The target was a DUF503 domain-containing protein from a Gammaproteobacteria bacterium. Its site spanned helical surface, neighbouring strands and connecting loops, and the binder was an antibody Fv. Nothing was tested at the bench: all structures and effects on binding were model predictions.

Target sequence: MHAESLQIDFHLPGCRSLKEKRRRLARLRDKFGRVTNMAVCESGQNDLYDRAQWTFLAIASSEKIVQKTIQEVCEWSAHTLDATIVRVHREHIA

Starting Fv: VH: EVQLQQSGPELVKPGASVKMSCKASGYKFYQLFIHWNKQSHGKSLEWIGYIFPNVDLTGYNHKFKGKATLTVDKSSSTAYMDVRTLTSEDSAVYYCGRKVGISKQYWGQGTTLTVSS VL: DVLMTQTPLSLPVSLGDQASISCRSSQTLDDDFGEAFLEWYLQKPGQSPKLLIYKEKNRLSGVPDRFSGSGSGTDFTLKISRVEAEDLGVYYCFQMDVGTYTFGGGTKLEIK

The predicted pose of the binder on its target:
């Protein structure tokens, strides 16, 4: 069994309200909250309009599957969200 | 503001390799998803791949896998592309580019590679 | 791989004309949310490509409102309502999917 966490800090240029922040990032929870081998939560910077921190936990029977899952989160987030990745932290859990 | 400065033109012989560079200036290098594209004379663009140095991720167009290798030097904020086993088909202008979210892009000026016997 | 077919390859116009450029993909570009990851670029001679439209229909800041993108599924169109001299060059569509990114063949917008 393999598990890794991925923490991503986002910057949302020009975002001036929590409602707009939720709109820009809604696709993130919808995209990855349905993945059966992943847990997803907003984990920090909740009171800032133009910042967000999200944490993903991936678990699988193979390290390759965990690594692919982590890569998909990073690629999808970087290319589809109206937000910029400003920090990423990976941590081996198991 | 981000600027991407690419290395100068290269004239090389078939069978050789070339390593071209893309130096980023401006805010925080580790935020760079750096893409590379090829444009042969009079033809469309082809996507080669990307590198995201923050977590050592790369993605390649299968057409260029084994042909092109993407690396970075974080200390100098420079991305590199190595193209091996050159043929005349590799003669092109090569662009590096950075995407910042979905609404901002920055492109280097291009590096012209000429492969000639 | 997703193939991107642009038509026409060359589009001669007079200044002030409307121009319409078509891009067709070999498979749907719509995401799970009904939006397409399709971009439009303009490349002028001797220059790097410049992004005009992202996610099918969203103009970049500073791009004139005479540019508009439309379409869904496999068929996409870039329209220029009144062509100006600064609009001349080669237009490319570009699609993005995880692990696959493909440009169209280009459309040269030029004076008659």
């Amino acid at each position: 069994m393999h598990a890794e966490s991925l923490q991503i800090d986002f910057h949302l240029p020009g975002c001036r309200s929590l409602k707009e922040k939720r709109r820009r990032l809604a696709r993130l929870r919808d995209k990855f909250g349905r993945v059966t081998n992943m847990a997803v939560c907003e984990s920090g910077q909740n009171d800032l309009y133009d910042r967000a921190q999200w944490t993903f936990l991936a678990i699988a029977s193979s390290e390759k599957i965990v690594q692919k899952t982590i890569q998909e989160v990073c690629e999808w987030s970087a290319h589809t969200l109206d937000a910029t990745i400003v920090r990423v932290h990976r941590e081996h859990i198991a | 503001e981000v600027q991407l400065q690419q290395s100068g033109p290269e004239l090389v012989k078939p069978g050789a390799s070339v390593k071209m560079s893309c130096k980023a200036s401006g805010y925080k290098f580790y935020q760079l998803f750096i893409h590379w594209n090829k444009q042969s004379h009079g033809k469309s663009l082809e996507w080669i791949g990307y590198i995201f140095p923050n977590v050592d991720l790369t993605g390649y167009n299968h057409k260029f896998k084994g042909k092109a290798t993407l690396t970075v030097d974080k200390s100098s904020s420079t991305a590199y592309m190595d193209v091996r086993t050159l043929t005349s088909e590799d003669s092109a202008v090569y662009y590096c580019g950075r995407k910042v979210g979905i609404s901002k892009q920055y492109w280097g000026q291009g590096t012209t590679l000429t492969v000639s016997s | 791989d997703v193939l991107m077919t642009q038509t026409p390859l060359s589009l001669p116009v007079s200044l002030g004309d409307q121009a319409s450029i078509s891009c067709r993909s070999s498979q749907t570009l719509d995401d799970d949310f009904g939006e397409a990851f399709l971009e439009w670029y303009l490349q002028k001679p001797g220059q790097s490509p410049k992004l005009l439209i992202y996610k099918e229909k969203n103009r970049l800041s500073g791009v004139p409102d005479r540019f508009s993108g439309s379409g869904s599924g496999t068929d996409f169109t870039l329209k220029i309502s009144r062509v100006e001299a600064e609009d001349l060059g080669v237009y490319y569509c570009f699609q993005m999917d995880v692990g696959t990114y493909t440009f169209g063949g280009g459309t040269k917008l030029e004076i008659k």

Numbering is sequential along each chain rather than by an antibody scheme. Binder residues are marked heavy or light, and unmarked residues belong to the target. The starting Fv served as the parent sequence until a design improved on it.

Heavy Q31N with light F33L/M96T/V98Q gave a large loss in predicted affinity. In the parent sequence, light F33 in CDR-L1 lay against R27 and D30, and light M96 in CDR-L3 against H79. Heavy Q31 only grazed the T84–V86 strand, and light V98 grazed E75. The variant had no reliable pose, so the loss could not be traced to any one edit.

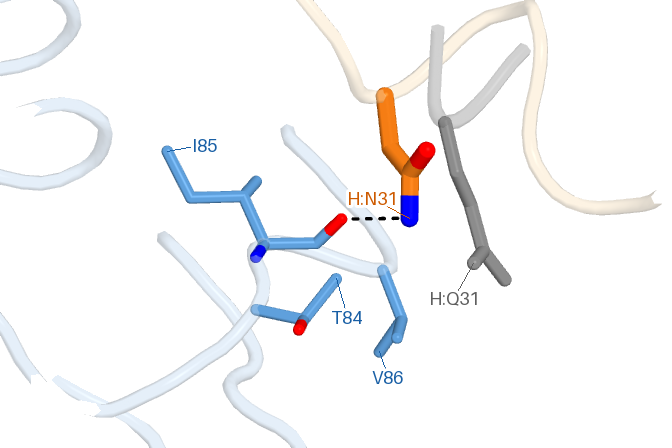
Heavy Q31N beside T84, I85 and V86, with the old side chain gray, the new one orange and target residues blue. Here and below, any dashes link polar atoms that lie close in one sampled model; the description keeps to bonds found in a majority of the models.

With light D32N/E35L, the binder was predicted to hold the target more loosely. These CDR-L1 acids had formed salt bridges, light D32 with R34 and light E35 with R27. No dependable pose emerged, but removing both negative charges opposite a basic patch was a plausible cause.

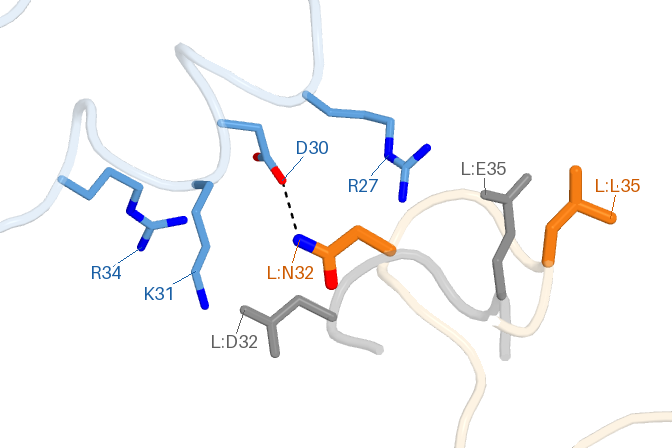
Light D32N/E35L with R27, D30, K31 and R34.

Swapping in light M96F left an about equally good predicted binder, and the edit was not kept. The ring packed on H79 as methionine had, suggesting that either bulky hydrophobic side chain could serve. Light E35 lost its packing on R27.

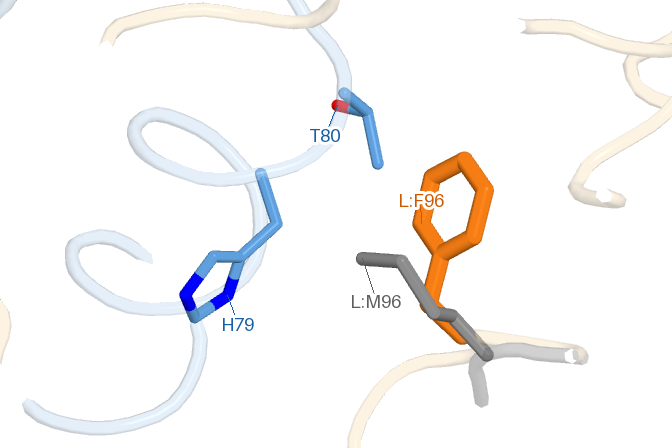
Light M96F near H79 and T80.

Heavy T58G lowered predicted affinity. This CDR-H2 threonine had hydrogen-bonded through its backbone to Q71, which glycine hardly reached. Light F33 picked up K31, but heavy H35 lost its hydrogen bond to H79. Glycine's flexibility may have unsettled the backbone.

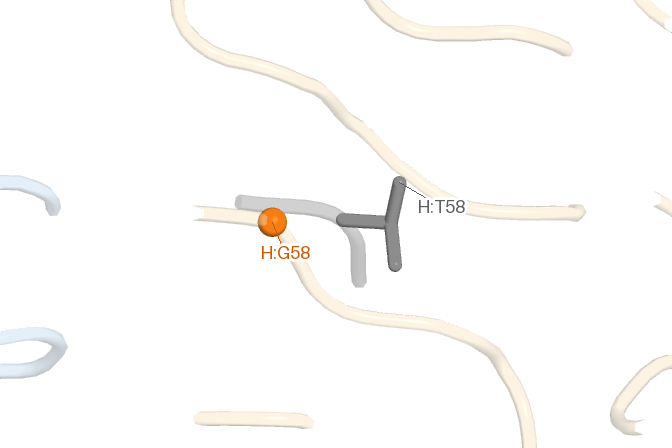
Heavy T58G, with no target residue near enough to draw.

Heavy L57N/I102T with light D31S/F33V was predicted to bind far more loosely. Heavy L57 had rested on Q71 and C74, and heavy I102 in CDR-H3 on T80, L81 and D82. Light D31 had paired with R27, beside the packing of light F33. The edits removed hydrophobic surface and a charge together, and without a credible pose their shares remained unknown.

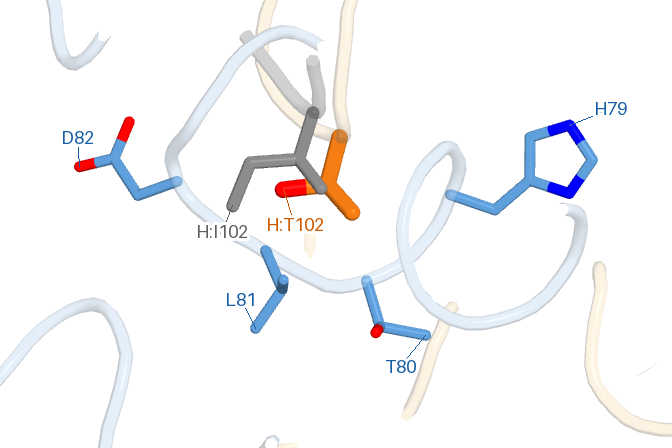
Heavy I102T laid onto the earlier design's pose, with H79, T80, L81 and D82.

Introducing heavy Q31I/F33Y/G101R/I102Y left a much weaker predicted binder. Heavy F33 in CDR-H1 had packed on A78 and H79, and heavy I102 on T80–D82, while heavy Q31 and G101 had made only glancing contact. Crowding by the larger CDR-H3 side chains was possible, but no trustworthy pose was available to check it.

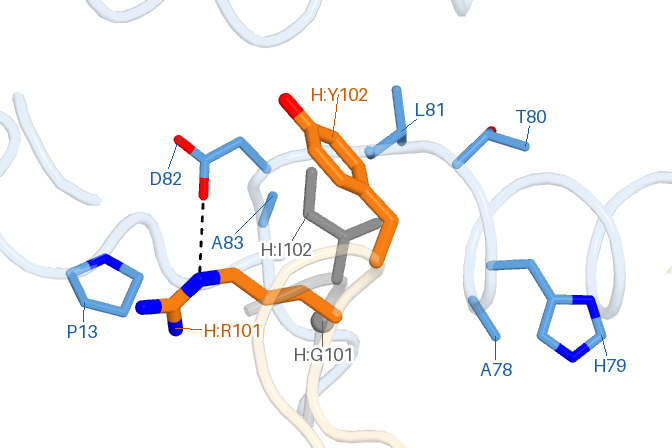
Heavy G101R/I102Y with P13 and the A78–A83 stretch.

Light Y101L brought a loss in predicted affinity. The CDR-L3 tyrosine had both packed on H79 and hydrogen-bonded to it, whereas leucine scarcely reached it. The position seemed to need the ring's reach, its hydroxyl, or both.

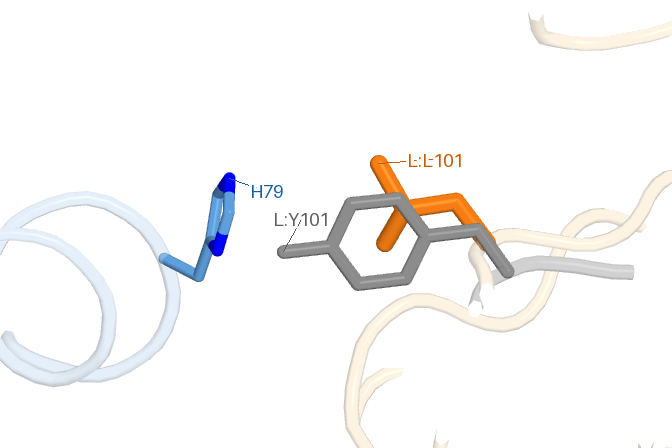
Light Y101L beside H79.

With heavy F33N and light E35D/F37A/M96L, modelled binding was looser. Heavy N33 and light L96 kept little of the earlier packing around H79, and light A37 lost the phenylalanine's contact with T80. Light D35 still paired with R27, but the light D31–R27 salt bridge and heavy T58–Q71 bond disappeared. Heavy Q31 gained a bond to the V86 backbone, and light F33 reached K31 and W76. These gains apparently could not offset the thinner packing and lost bonds.

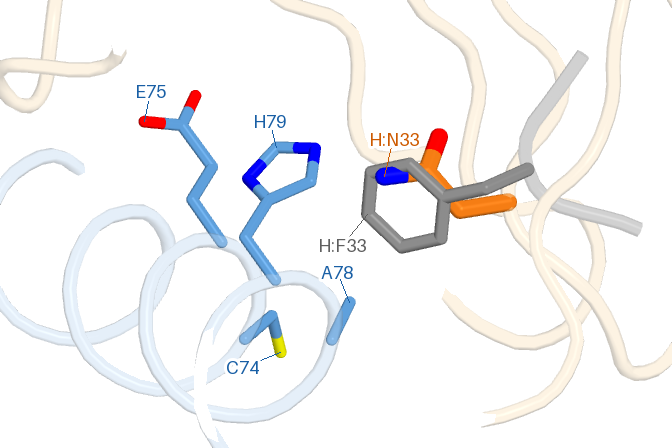
Heavy F33N with C74, E75, A78 and H79.

Swapping in heavy Q31Y/F33L/I102T with light M96T left a far weaker predicted binder. Heavy F33, heavy I102 and light M96 had together covered A78–D82, and each became smaller or more polar. Heavy Q31 had been marginal. No convincing pose was found, so the individual edits could not be judged.

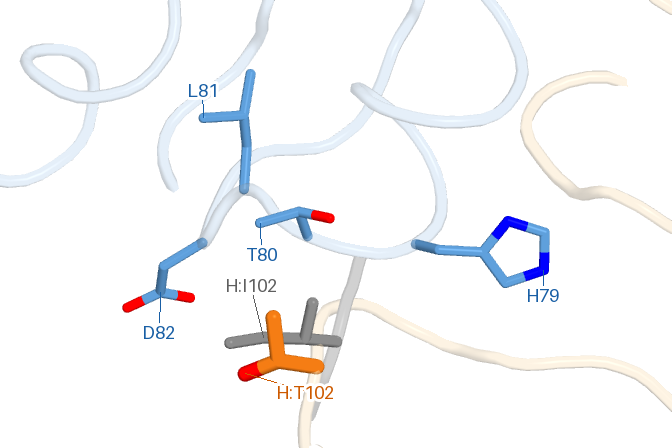
Heavy I102T with H79, T80, L81 and D82.

Heavy G101N raised predicted affinity and became the parent sequence. Glycine had only skimmed A78, L81, A83 and T84. Asparagine hydrogen-bonded to T84, and neighbouring heavy I102 gained a backbone-to-backbone bond with L81. A compact polar side chain appeared to help seat CDR-H3 against the target.

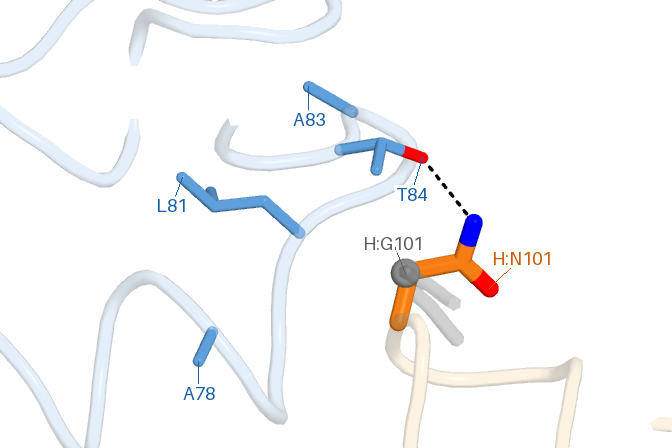
Heavy G101N among A78, L81, A83 and T84.

With heavy I102V, the binder was expected to hold the target about as well as the parent sequence, which was retained. Valine preserved the packing on H79, T80 and L81 and the backbone bond to L81, so isoleucine's extra carbon seemed dispensable. The heavy T58–Q71 bond and light F37–T80 contact dropped out without an evident cost.

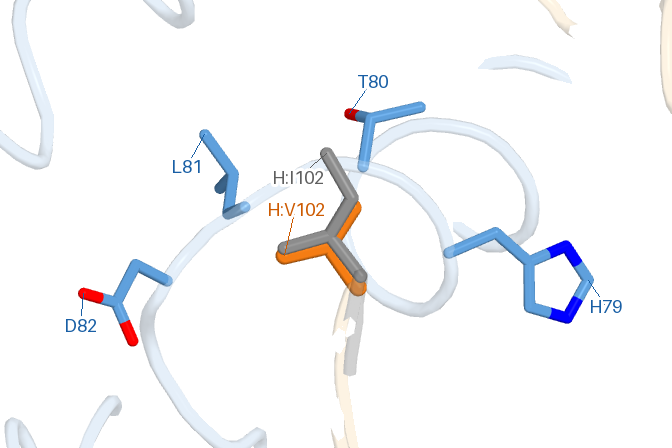
Heavy I102V against H79, T80, L81 and D82.

Introducing heavy V55F/K99R made a stronger predicted binder, and both edits were carried forward. In CDR-H2, heavy F55 kept valine's contacts with V88 and R90 and extended to L6 and C74. Heavy R99 packed on H79 as lysine had. Heavy Q31 gained packing on V86 and heavy N54 on V88, while heavy L57 lost C74. Fuller coverage of the hydrophobic patch between helix and strands was a likely explanation, though neither edit was tried alone.

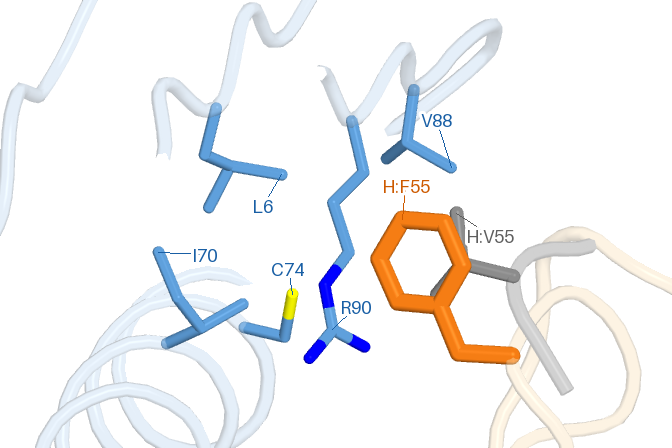
Heavy V55F with L6, I70, C74, V88 and R90.

Heavy L57F gave a gain in predicted affinity and joined the parent sequence. Leucine had been packing only on Q71, whereas phenylalanine also reached Q67, I70 and R90. The broader ring probably filled more of the space between helix and strand. Light V98 gained contact with W76, and light F33 lost K31.

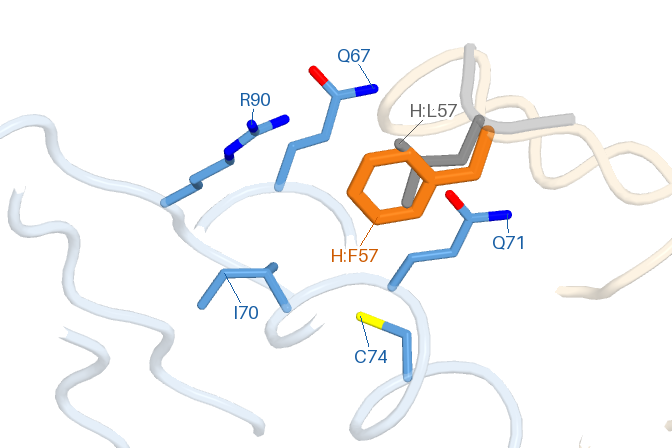
Heavy L57F with Q67, I70, Q71, C74 and R90.

With heavy H35R, the binder was predicted to grip more loosely. The histidine's hydrogen bond to H79 gave way to a faint contact, and the heavy Y50–E75 bond and heavy I102–H79 packing were lost. Light F37 gained R27, but light D32 came up against the like-charged D30. The long, charged arginine seemed to fit poorly and shift the interface.

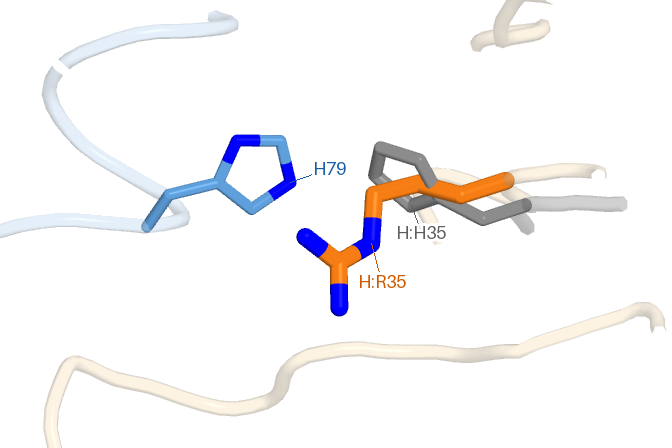
Heavy H35R beside H79.

Swapping in heavy T58I with light F33L left an about equally good predicted binder, and the pair was not kept. Heavy I58 retained the backbone bond to Q71, suggesting that a branched side chain sufficed where glycine had not. Light L33 packed on R27 and D30 like the ring it replaced. Heavy I102 lost contact with H79, and light K55 was no longer close to the like-charged R27.

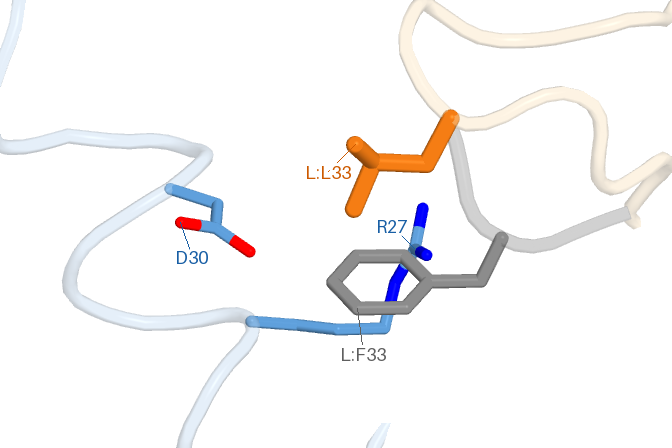
Light F33L with R27 and D30, the old binder laid onto the new pose.

Heavy Q31Y/N54E/I102V with light F33L increased predicted affinity and became the parent sequence. Heavy Y31 in CDR-H1 lay along I85–V88, where glutamine had packed only on V86. Heavy E54 and V102 kept their predecessors' contacts. Light L33 added packing on K31 and a backbone bond to R27, and light E35 packed on R27 again. The light D31–R27 salt bridge, heavy F52–C74 contact and light K55–R27 repulsion disappeared. The tyrosine's coverage of the strand may have helped, but it was not isolated, and the same edit had appeared in a much weaker predicted binder with different partners.

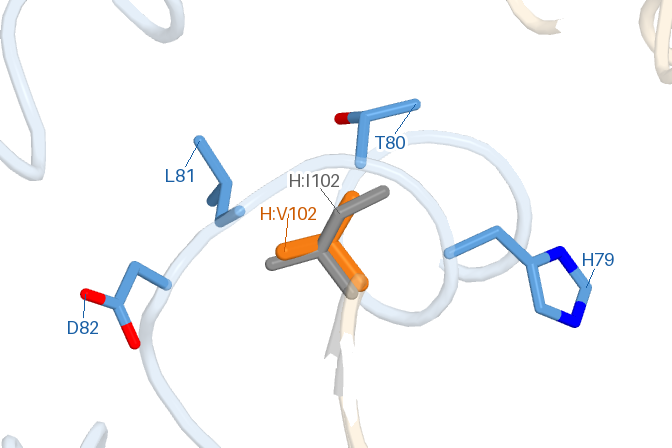
Heavy I102V with H79, T80, L81 and D82.

With light E35D, modelled binding was about the same as for the parent sequence, which stayed unchanged. The shorter aspartate gave up packing on R27 but kept the salt bridge, suggesting that charge mattered more than length.

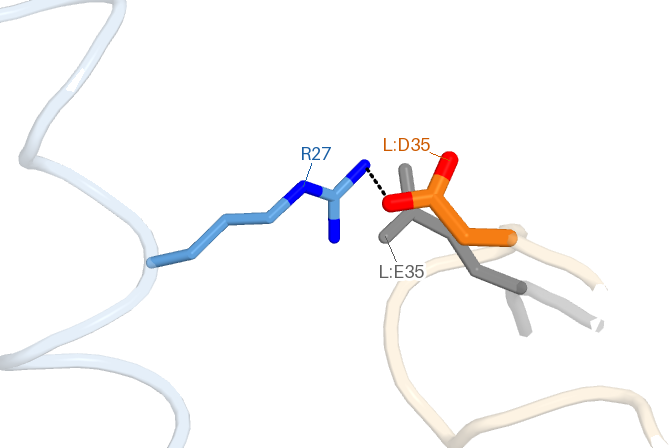
Light E35D opposite R27.

The best design overall carried heavy Q31Y/N54E/V55F/L57F/K99R/G101N/I102V and light F33L. It had a confidently modelled interface and was predicted to bind far better than the starting Fv.

Final Fv: VH: EVQLQQSGPELVKPGASVKMSCKASGYKFYYLFIHWNKQSHGKSLEWIGYIFPEFDFTGYNHKFKGKATLTVDKSSSTAYMDVRTLTSEDSAVYYCGRRVNVSKQYWGQGTTLTVSS VL: DVLMTQTPLSLPVSLGDQASISCRSSQTLDDDLGEAFLEWYLQKPGQSPKLLIYKEKNRLSGVPDRFSGSGSGTDFTLKISRVEAEDLGVYYCFQMDVGTYTFGGGTKLEIK

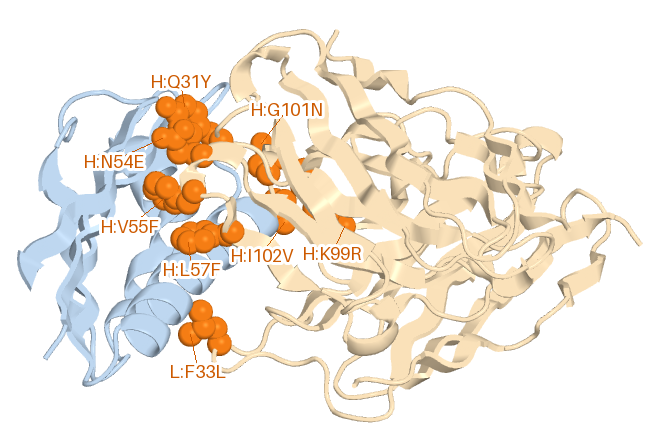
The final complex, with the target pale blue, the binder pale orange and side chains changed from the start as orange spheres.

The predictions favored a close-fitting surround for H79: hydrogen bonds from heavy H35 and light Y101, and bulky hydrophobic packing from heavy F33 and methionine or phenylalanine at light 96. Heavy Y50 and the heavy 58 backbone supplied polar partners for Q71 and E75. The best designs placed aromatic rings at heavy 55 and 57 over L6, I70, C74, V88 and R90, and a tyrosine at heavy 31 along I85–V88. In CDR-H3, the predictions favored asparagine at heavy 101 for T84 and accepted isoleucine or valine at heavy 102 against H79–D82. The basic patch of R27, K31 and R34 appeared to want acids at light 32 and 35, with leucine or phenylalanine at light 33.

The predictions disfavored arginine at heavy 35, glycine at heavy 58, leucine at light 101 and removal of the light 32 and 35 acids together. Designs that shrank several hydrophobic contacts at once, or greatly enlarged heavy 101 and 102, also had weaker predicted binding, although those edits were only seen in combination.